The target was a bacterial transcriptional regulator.

Target sequence: MANEICPVRDVIARISDKWSILSIYALGAYGKLRFSELIHKIDGISHRMLTVTLRNLEGDGYIKRTVYAEVPPRVDYELTELGRSLMQELSGIIGWAEKNGKEILAFRNKK

Starting binder sequence: SILDEIEEVILKTGGLSEEAQKEVKKIFKKIKKALEKLKEDPSKENAEAFDDAVEELFEFGKENGLNKDEFDDYIALIYLYAISEVPDYEYLSQ

Backbone model:
């Protein structure tokens, strides 16, 4: 029933996809957003994929969903404290990618 | 249901021609029917049929010039509802 899961491997695996990273980054950069605002920040993502991505991030405690009693309901998303700590680490990686990206692309394109 | 609420808002606030109103009603019938099938049998085939029906609604909104921000939120609500009604759905059509 219970299995032995390496916590580090599991944590990294569940946030390693580009949609999770971009969602966390967008919420960190822009704050509390409704779905329509968030999908415009993430080029190329489908409504279904963003919905699933946000549900997974919520399930792991990185984001908080707030549902307002309207007709139809309005839903907003924002980073939790845990999500903000992850965003801080991701911003370093993103900065590294910005700094080194031309070199990486140049090496890739030599072949 | 949330599907009925969304349909009603679109019909009341969308500024749609009589022909377009009939079309959106047909699309919501497809969505409801596909969701019922998915609830009865959560399979990849039924999940894809549901996704296709929702895509019809998305294309309808684009073609009829519905408010993009509100419409994006409506599509998201439909997917959230489907996941709540059929928990396995979220893993079936990825």
């Amino acid at each position: 029933m219970a299995n032995e899961i390496c916590p580090v491997r599991d944590v990294i695996a569940r946030i390693s996809d580009k949609w999770s990273i971009l969602s966390i980054y967008a919420l960190g950069a822009y704050g509390k957003l409704r779905f329509s605002e968030l999908i415009h920040k993430i080029d190329g993502i489908s409504h279904r994929m963003l919905t699933v991505t946000l549900r997974n991030l919520e399930g792991d405690g990185y984001i908080k969903r707030t549902v307002y009693a309207e007709v139809p309901p309005r839903v907003d998303y924002e980073l939790t404290e845990l999500g903000r700590s992850l965003m801080q680490e991701l911003s370093g990686i993103i900065g590294w990618a910005e700094k080194n990206g031309k070199e990486i692309l140049a090496f890739r394109n030599k072949k | 249901s949330i599907l009925d609420e969304i349909e009603e808002v679109i019909l009341k606030t969308g500024g749609l021609s009589e022909e377009a109103q009939k079309e959106v009603k047909k699309i919501f019938k497809k969505i409801k029917k596909a969701l019922e099938k998915l609830k009865e049998d959560p399979s990849k085939e039924n999940a894809e049929a549901f996704d296709d029906a929702v895509e019809e609604l998305f294309e309808f909104g684009k073609e009829n010039g519905l408010n993009k921000d509100e419409f994006d939120d409506y599509i998201a609500l439909i997917y959230l509802y489907a996941i709540s009604e059929v928990p396995d759905y979220e893993y079936l059509s990825q």

Every structure and binding outcome described here came from prediction, and none was measured.

The first candidate carried D73->Y + L77->V + Y89->I + E90->L, which the model said greatly weakened the interface. No reliable placement of the binder emerged. In the starting design, D73 had bonded to the target's R34 and S36, L77 had rested against its P73, and Y89 and E90 had engaged its R48. With so much changed at once, no single mutation could be blamed, and the starting design remained the current lead.

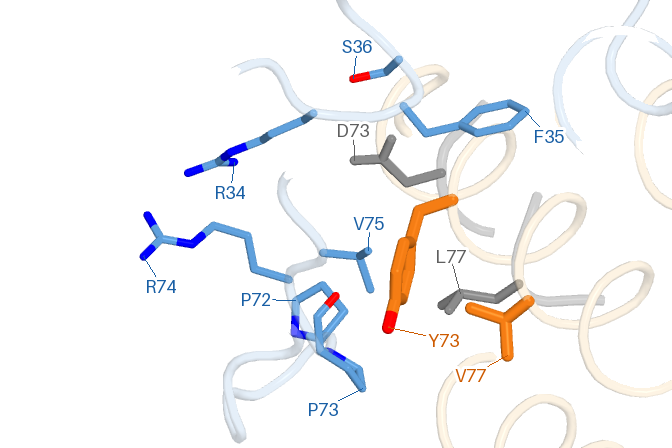
D73->Y + L77->V are shown near target R34, S36 and P73, with old side chains in gray, new ones in orange and target residues in blue. Throughout, dashed lines are the polar contacts of just the one model drawn; only those that persist from model to model count as bonds in the text.

D73->L alone was computed against the current lead, and the outcome was strongly negative for binding. Again the binder could not be placed with confidence. On binder helix 4, the aspartate had formed a salt bridge with target R34 and hydrogen bonds to both the side chain and backbone of target S36. Leucine is similar in shape but can make none of these bonds, which suggested that this site needed the carboxylate. D73 was kept.

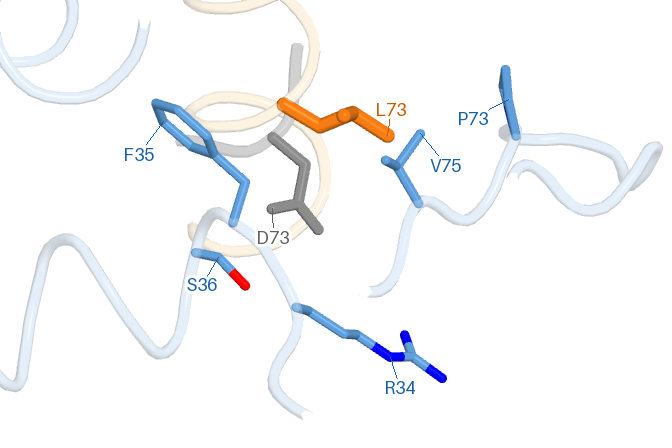
D73->L is shown with target R34, F35 and S36.

When I2->E was introduced, predicted binding fell sharply. The isoleucine, on binder helix 1, had leaned on target P73, whereas glutamate found no lasting partner. Binder I6 also left target P72, and D73 lost a hydrogen bond to target S36, although binder E70 and L80 picked up target P72 and R65, respectively. A charge beside these nonpolar proline rings may have unsettled the wider interface, and the mutation was dropped.

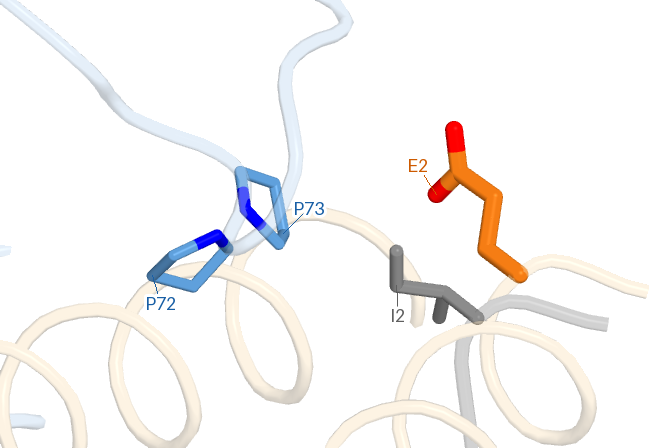
I2->E is shown beside target P72 and P73.

The model said L77->I weakened the interface, so the current lead stood. Isoleucine still met target P73 from helix 4, as leucine had, but binder I6 lost its contact with target P72. Hydrophobicity alone was apparently not enough here, and the different shape may have disturbed how helix 1 sat against the proline loop.

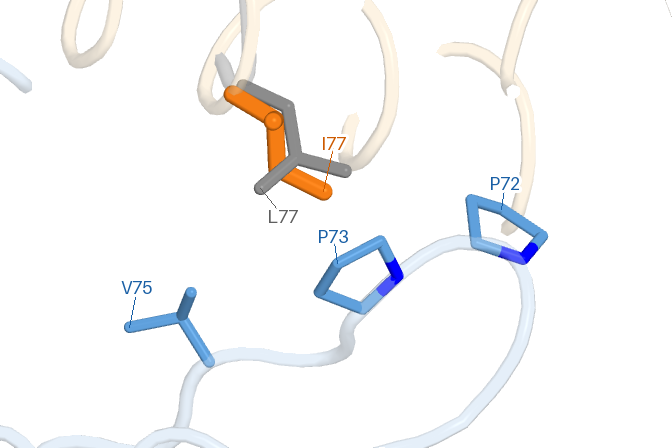
L77->I is shown with target P72, P73 and V75.

For F58->Y + D69->E + D72->N + A76->V, the computed outcome was strongly negative for binding. The candidate gave no dependable complex and was set aside. Binder F58, D69 and A76 had touched target H47, S36 and F35, respectively, while D72 had hydrogen bonded to target H40 and H47. Each mutation looked conservative, but together they added bulk and removed a charge within one patch. Their separate effects could not be resolved.

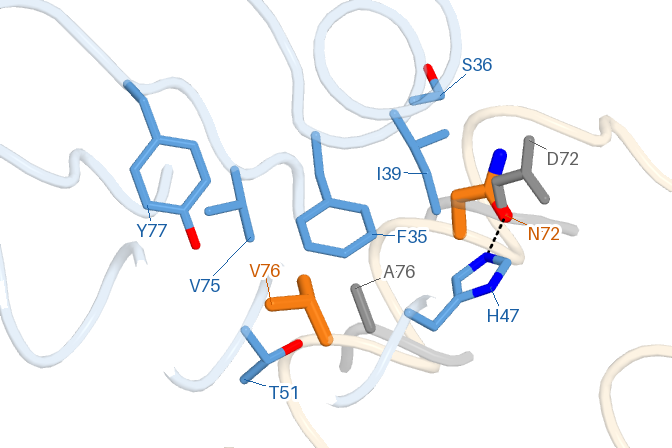
D72->N + A76->V are shown among target F35, S36, I39, H47 and T51.

With K68->R + L77->R + L80->R + Q94->M introduced, binding was predicted to weaken greatly, and the current lead was retained. The model settled on no clear binding mode. K68 had lain against target H40, the leucines against target P73 and T51, and Q94 had only grazed target R48. Adding positive charge opposite an arginine-rich face was a plausible cause, though no mutation was isolated.

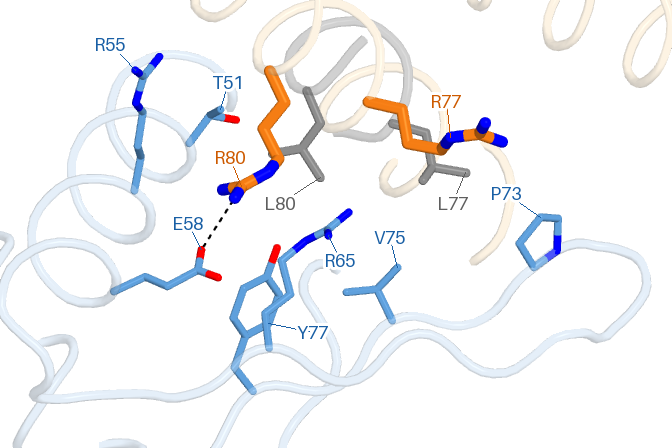
L80->R + L77->R are shown near target T51, R55, E58, R65 and P73.

According to the model, L77->W weakened the interface. Tryptophan kept the leucine's contact with target P73, hydrogen bonded to that residue's backbone and reached target V75. However, binder D73 lost a hydrogen bond to target S36. The larger ring may have gained its contacts at the expense of that polar anchor. As with isoleucine, changing the shape at position 77 came with a loss elsewhere, and leucine stayed.

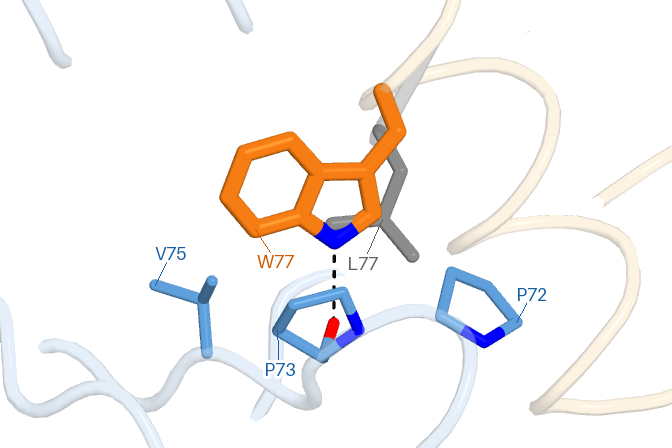
L77->W is shown with target P72, P73 and V75.

E90->N was computed against the current lead and came out flat for binding. On helix 5, the glutamate had made a salt bridge with target R55, touched target V52 and bonded through its backbone to target R48. Asparagine merely brushed R48. Those interactions therefore seemed dispensable, as exposed salt bridges often are, but the mutation offered no gain and was not adopted.

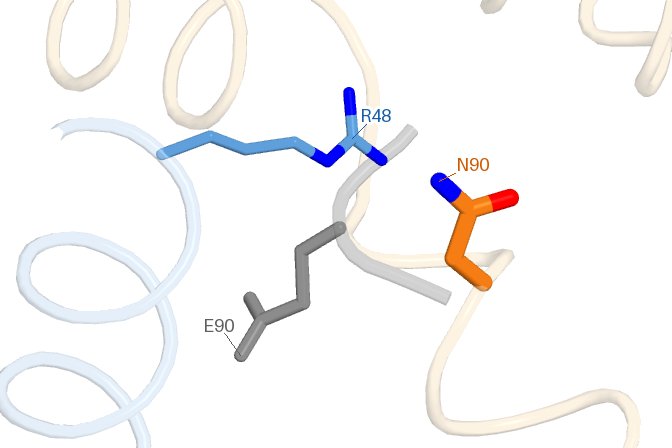
E90->N is shown near target R48, with the old binder overlaid on the new pose.

When I83->W was introduced, predicted binding stayed about the same. Isoleucine on helix 4 had contacted target R55, while tryptophan spread across target T51, V52 and R55, and binder L80 reached target R65. There was evidently room for a large ring, but the extra contact brought no computed benefit. The current lead kept I83.

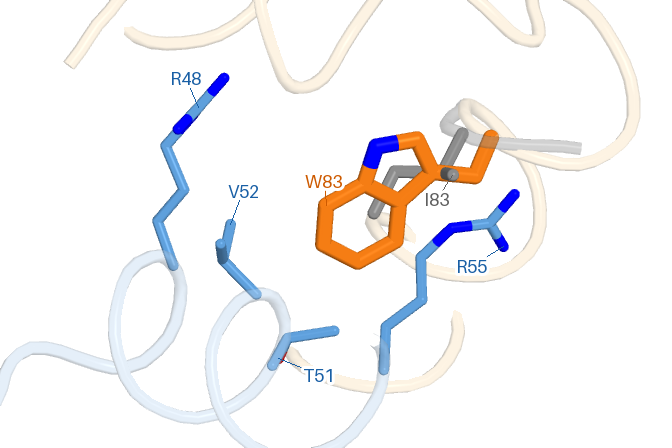
I83->W is shown with target R48, T51, V52 and R55.

The model said F58->M + L77->D + I83->V + Y89->F weakened the interface severely. It produced no trustworthy pose, and the set was discarded. The original residues had met target H47, P73, R55 and R48, in that order. Aspartate beside the proline loop was a reasonable suspect, given the sensitivity of position 77, but the set also removed an aromatic ring at 58, a methyl group at 83 and a hydroxyl at 89.

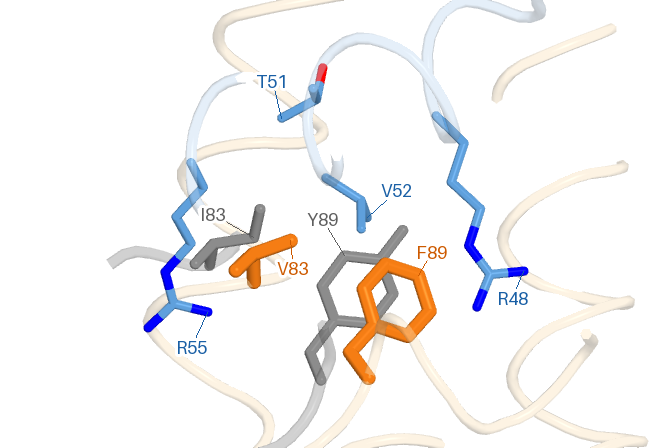
I83->V + Y89->F are shown with target R48, T51, V52 and R55.

For A76->G, the computed outcome was positive for binding, and this candidate became the current lead. Alanine on helix 4 had pressed against target F35, whereas glycine only skimmed target F35 and T51. Binder L80 gained contact with target R65, but that had also happened in candidates that brought no improvement. Glycine usually costs helix stability, so the gain suggested a tight spot where removing even a methyl group let the helix seat better.

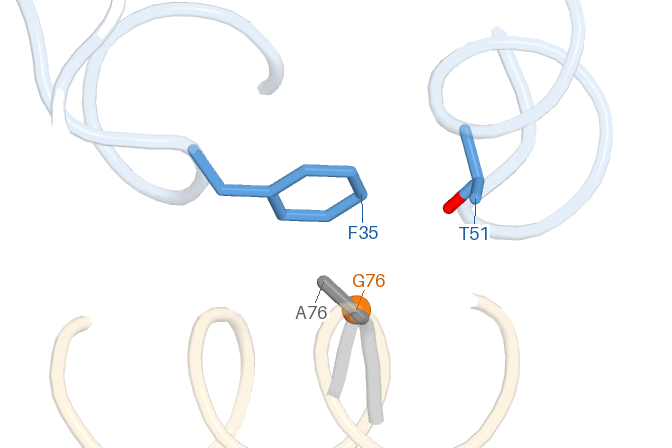
A76->G is shown facing target F35 and T51.

With I2->V introduced, binding was predicted to stay about the same, and the current lead was unchanged. The shorter valine no longer held the isoleucine's contact with target P73. That contact thus appeared optional, and the earlier penalty for glutamate more likely came from its charge than from the lost packing.

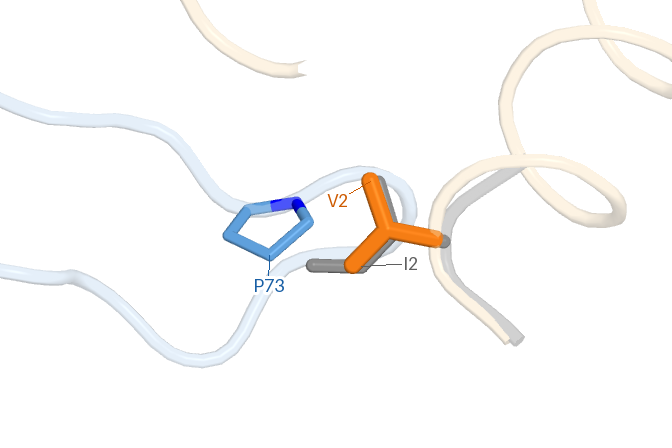
I2->V is shown near target P73.

The model said L80->Y strengthened the interface, and the mutation was carried into the current lead. Leucine had touched target T51 and R65. Tyrosine kept both, lay against target R55 and hydrogen bonded to target E58. An aromatic ring with a polar tip probably suited this mix of arginine side chains and a carboxylate. Elsewhere, binder S84 bonded to target R55, and binder V9 and D69 gained contacts with target V71 and S36, respectively. The contact of binder L77 with target P73 and the E90 salt bridge were lost.

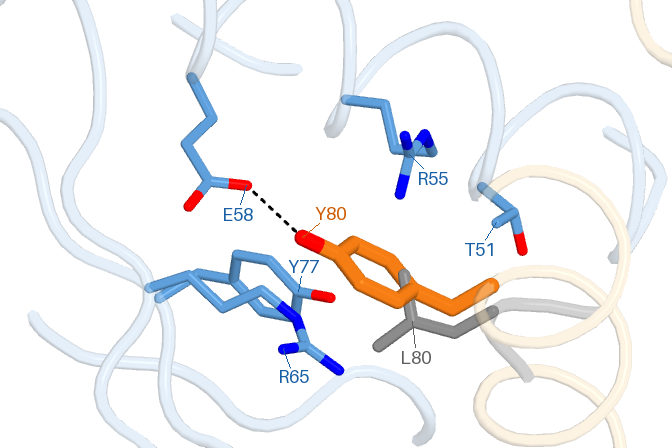
L80->Y is shown among target T51, R55, E58, R65 and Y77.

G61->A, computed against the current lead, was flat for binding. Neither residue at this helix 3 position made consistent contact with the target. Any help that alanine gave the helix did not show in predicted binding, and glycine was kept.

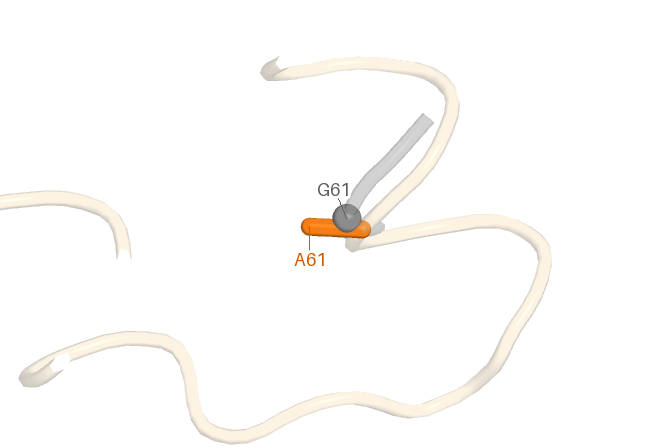
G61->A is shown with no target residue close enough to be drawn.

When V9->A + K44->A + Y89->L + S93->P were introduced, predicted binding improved, and all four entered the current lead. A9 kept target P72 but gave up target V71, and position 44 stayed out of the interface. The other mutations centered on target R48: L89 retained the tyrosine's backbone hydrogen bond and added packing, while P93 replaced the serine's touch with a backbone hydrogen bond.

Binder D51 also gained a salt bridge with R48, and the Y80 backbone bonded to target R55. In exchange, the E90 backbone released R48 and binder D72 lost its packing against target H47. A better enclosure of R48 was a plausible explanation, but no one mutation could be credited.

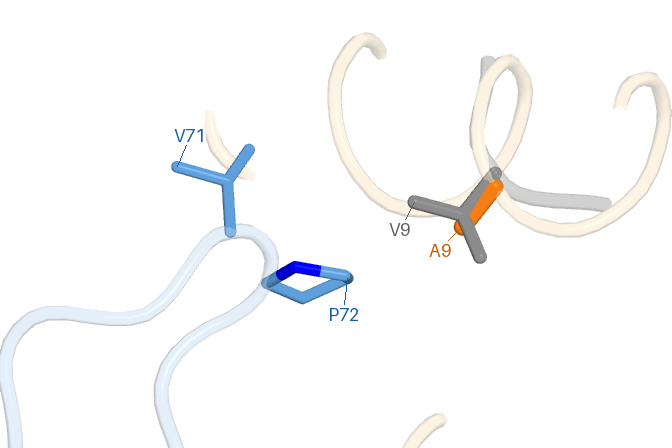
V9->A is shown beside target V71 and P72.

The model said F58->H left the interface about as strong as before. Phenylalanine on helix 3 had rested against target H47, and histidine made only glancing contact with it. Close packing there seemed to contribute little, at least while a ring remained at the position. The current lead kept F58.

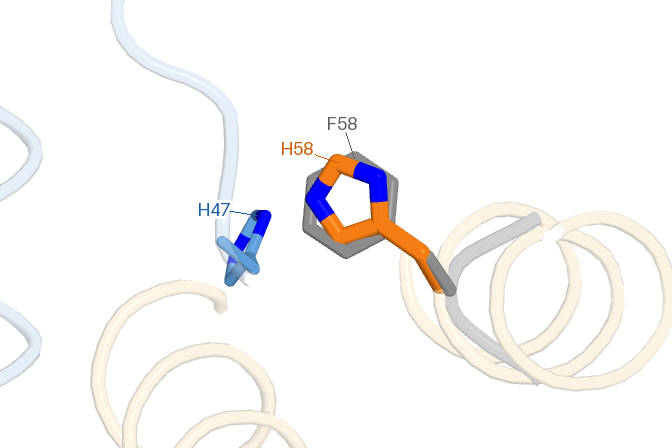
F58->H is shown with target H47.

For Y80->L + V86->A + L89->Y + E90->F, the computed outcome was negative for binding, and the candidate was not taken forward. L80 kept only target R65, losing the tyrosine's contacts with target T51, R55 and E58. Position 86 stayed clear of the target. Y89 added a hydrogen bond to target R48, and F90 touched R48 as well as target V52. Binder I2, D51 and D69 all lost packing contacts. The decline fitted the earlier benefit of Y80, although the other mutations could have contributed.

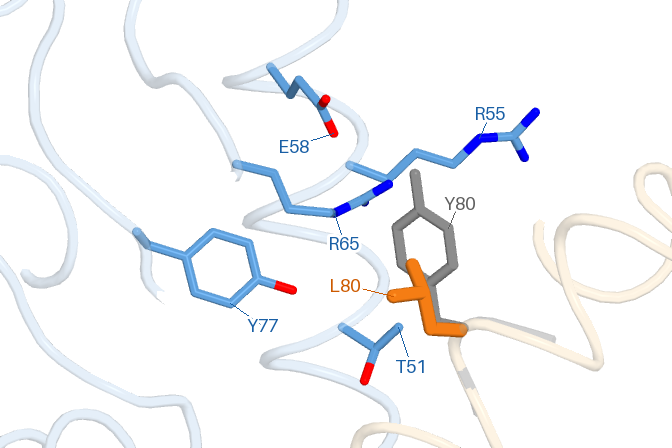
Y80->L is shown among target T51, R55, E58, R65 and Y77.

With G76->L introduced, binding was predicted to weaken, so glycine stayed. Leucine made firm contact with target F35, T51 and V75, where glycine had hardly reached the surface. Binder D69 gained contacts with target R34 and S36, and binder E70 with target P72, but I2, E5 and I6 on helix 1 all lost their hold on the target's V71 to P73 loop. The added bulk appeared to tilt the binder away from that loop.

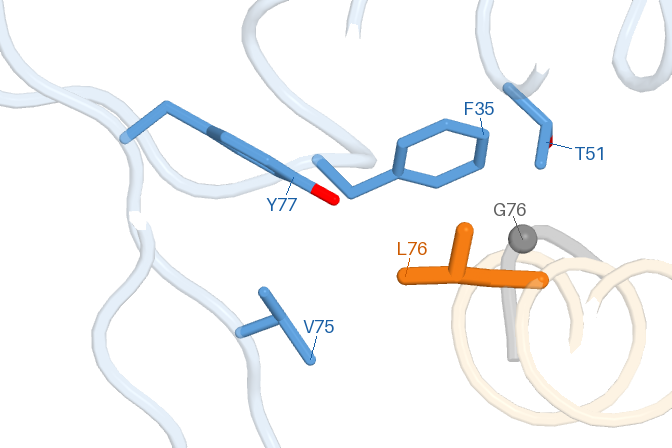
G76->L is shown with target F35, T51, V75 and Y77.

The model said G76->M weakened the interface greatly, and it too was rejected. Methionine lay against target F35 and V75, and the same helix 1 contacts disappeared despite similar gains at D69 and E70. Even a flexible side chain seemed too large here, in keeping with glycine's advantage over alanine. The contacts did not explain why methionine fared worse than leucine.

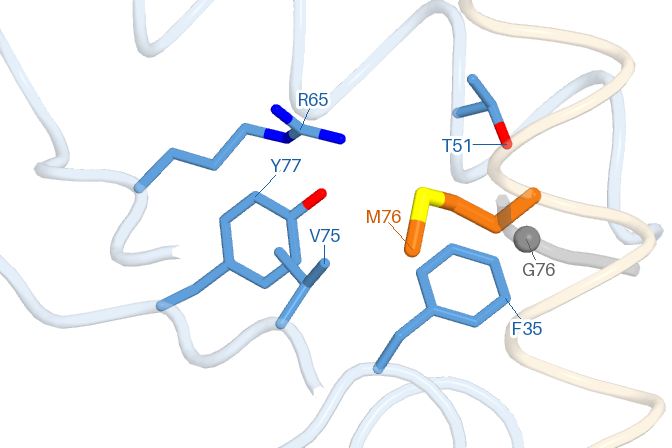
G76->M is shown with target F35, T51, R65, V75 and Y77.

The best design overall carried V9->A + K44->A + A76->G + L80->Y + Y89->L + S93->P. Its predicted binding was far better than that of the starting design, and its interface was modelled with confidence.

Final binder sequence: SILDEIEEAILKTGGLSEEAQKEVKKIFKKIKKALEKLKEDPSAENAEAFDDAVEELFEFGKENGLNKDEFDDYIGLIYYYAISEVPDLEYLPQ

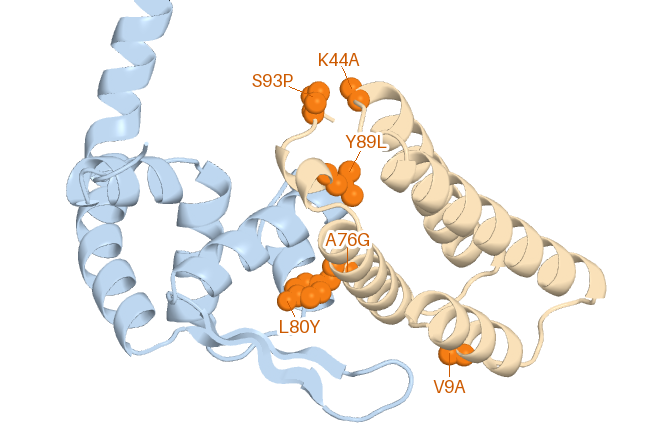
The final complex is shown with the target in pale blue, the binder in pale orange and side chains that differ from the start as orange spheres.

Against this target, the predictions favored a binder built around helix 4, with aspartate at 73 to engage target R34 and S36, glycine at 76 facing target F35, and tyrosine at 80 spanning target T51, R55, E58 and R65. Leucine at 77 did better than either single replacement. Binder D72 bonded to target H40 and H47, and Y79 lay across target H47, R48 and T51, though neither was tested alone.

On the flanks, the best model set the largely nonpolar side chains of helix 1 against target V71 to P73, and surrounded target R48 with binder D51, L89 and P93. Positions 58, 61, 83 and 90 each tolerated the single mutation tried. The predictions argued against a hydrophobic residue at 73, a negative charge at 2, bulk at 76, and any new contact gained by displacing D73 or helix 1.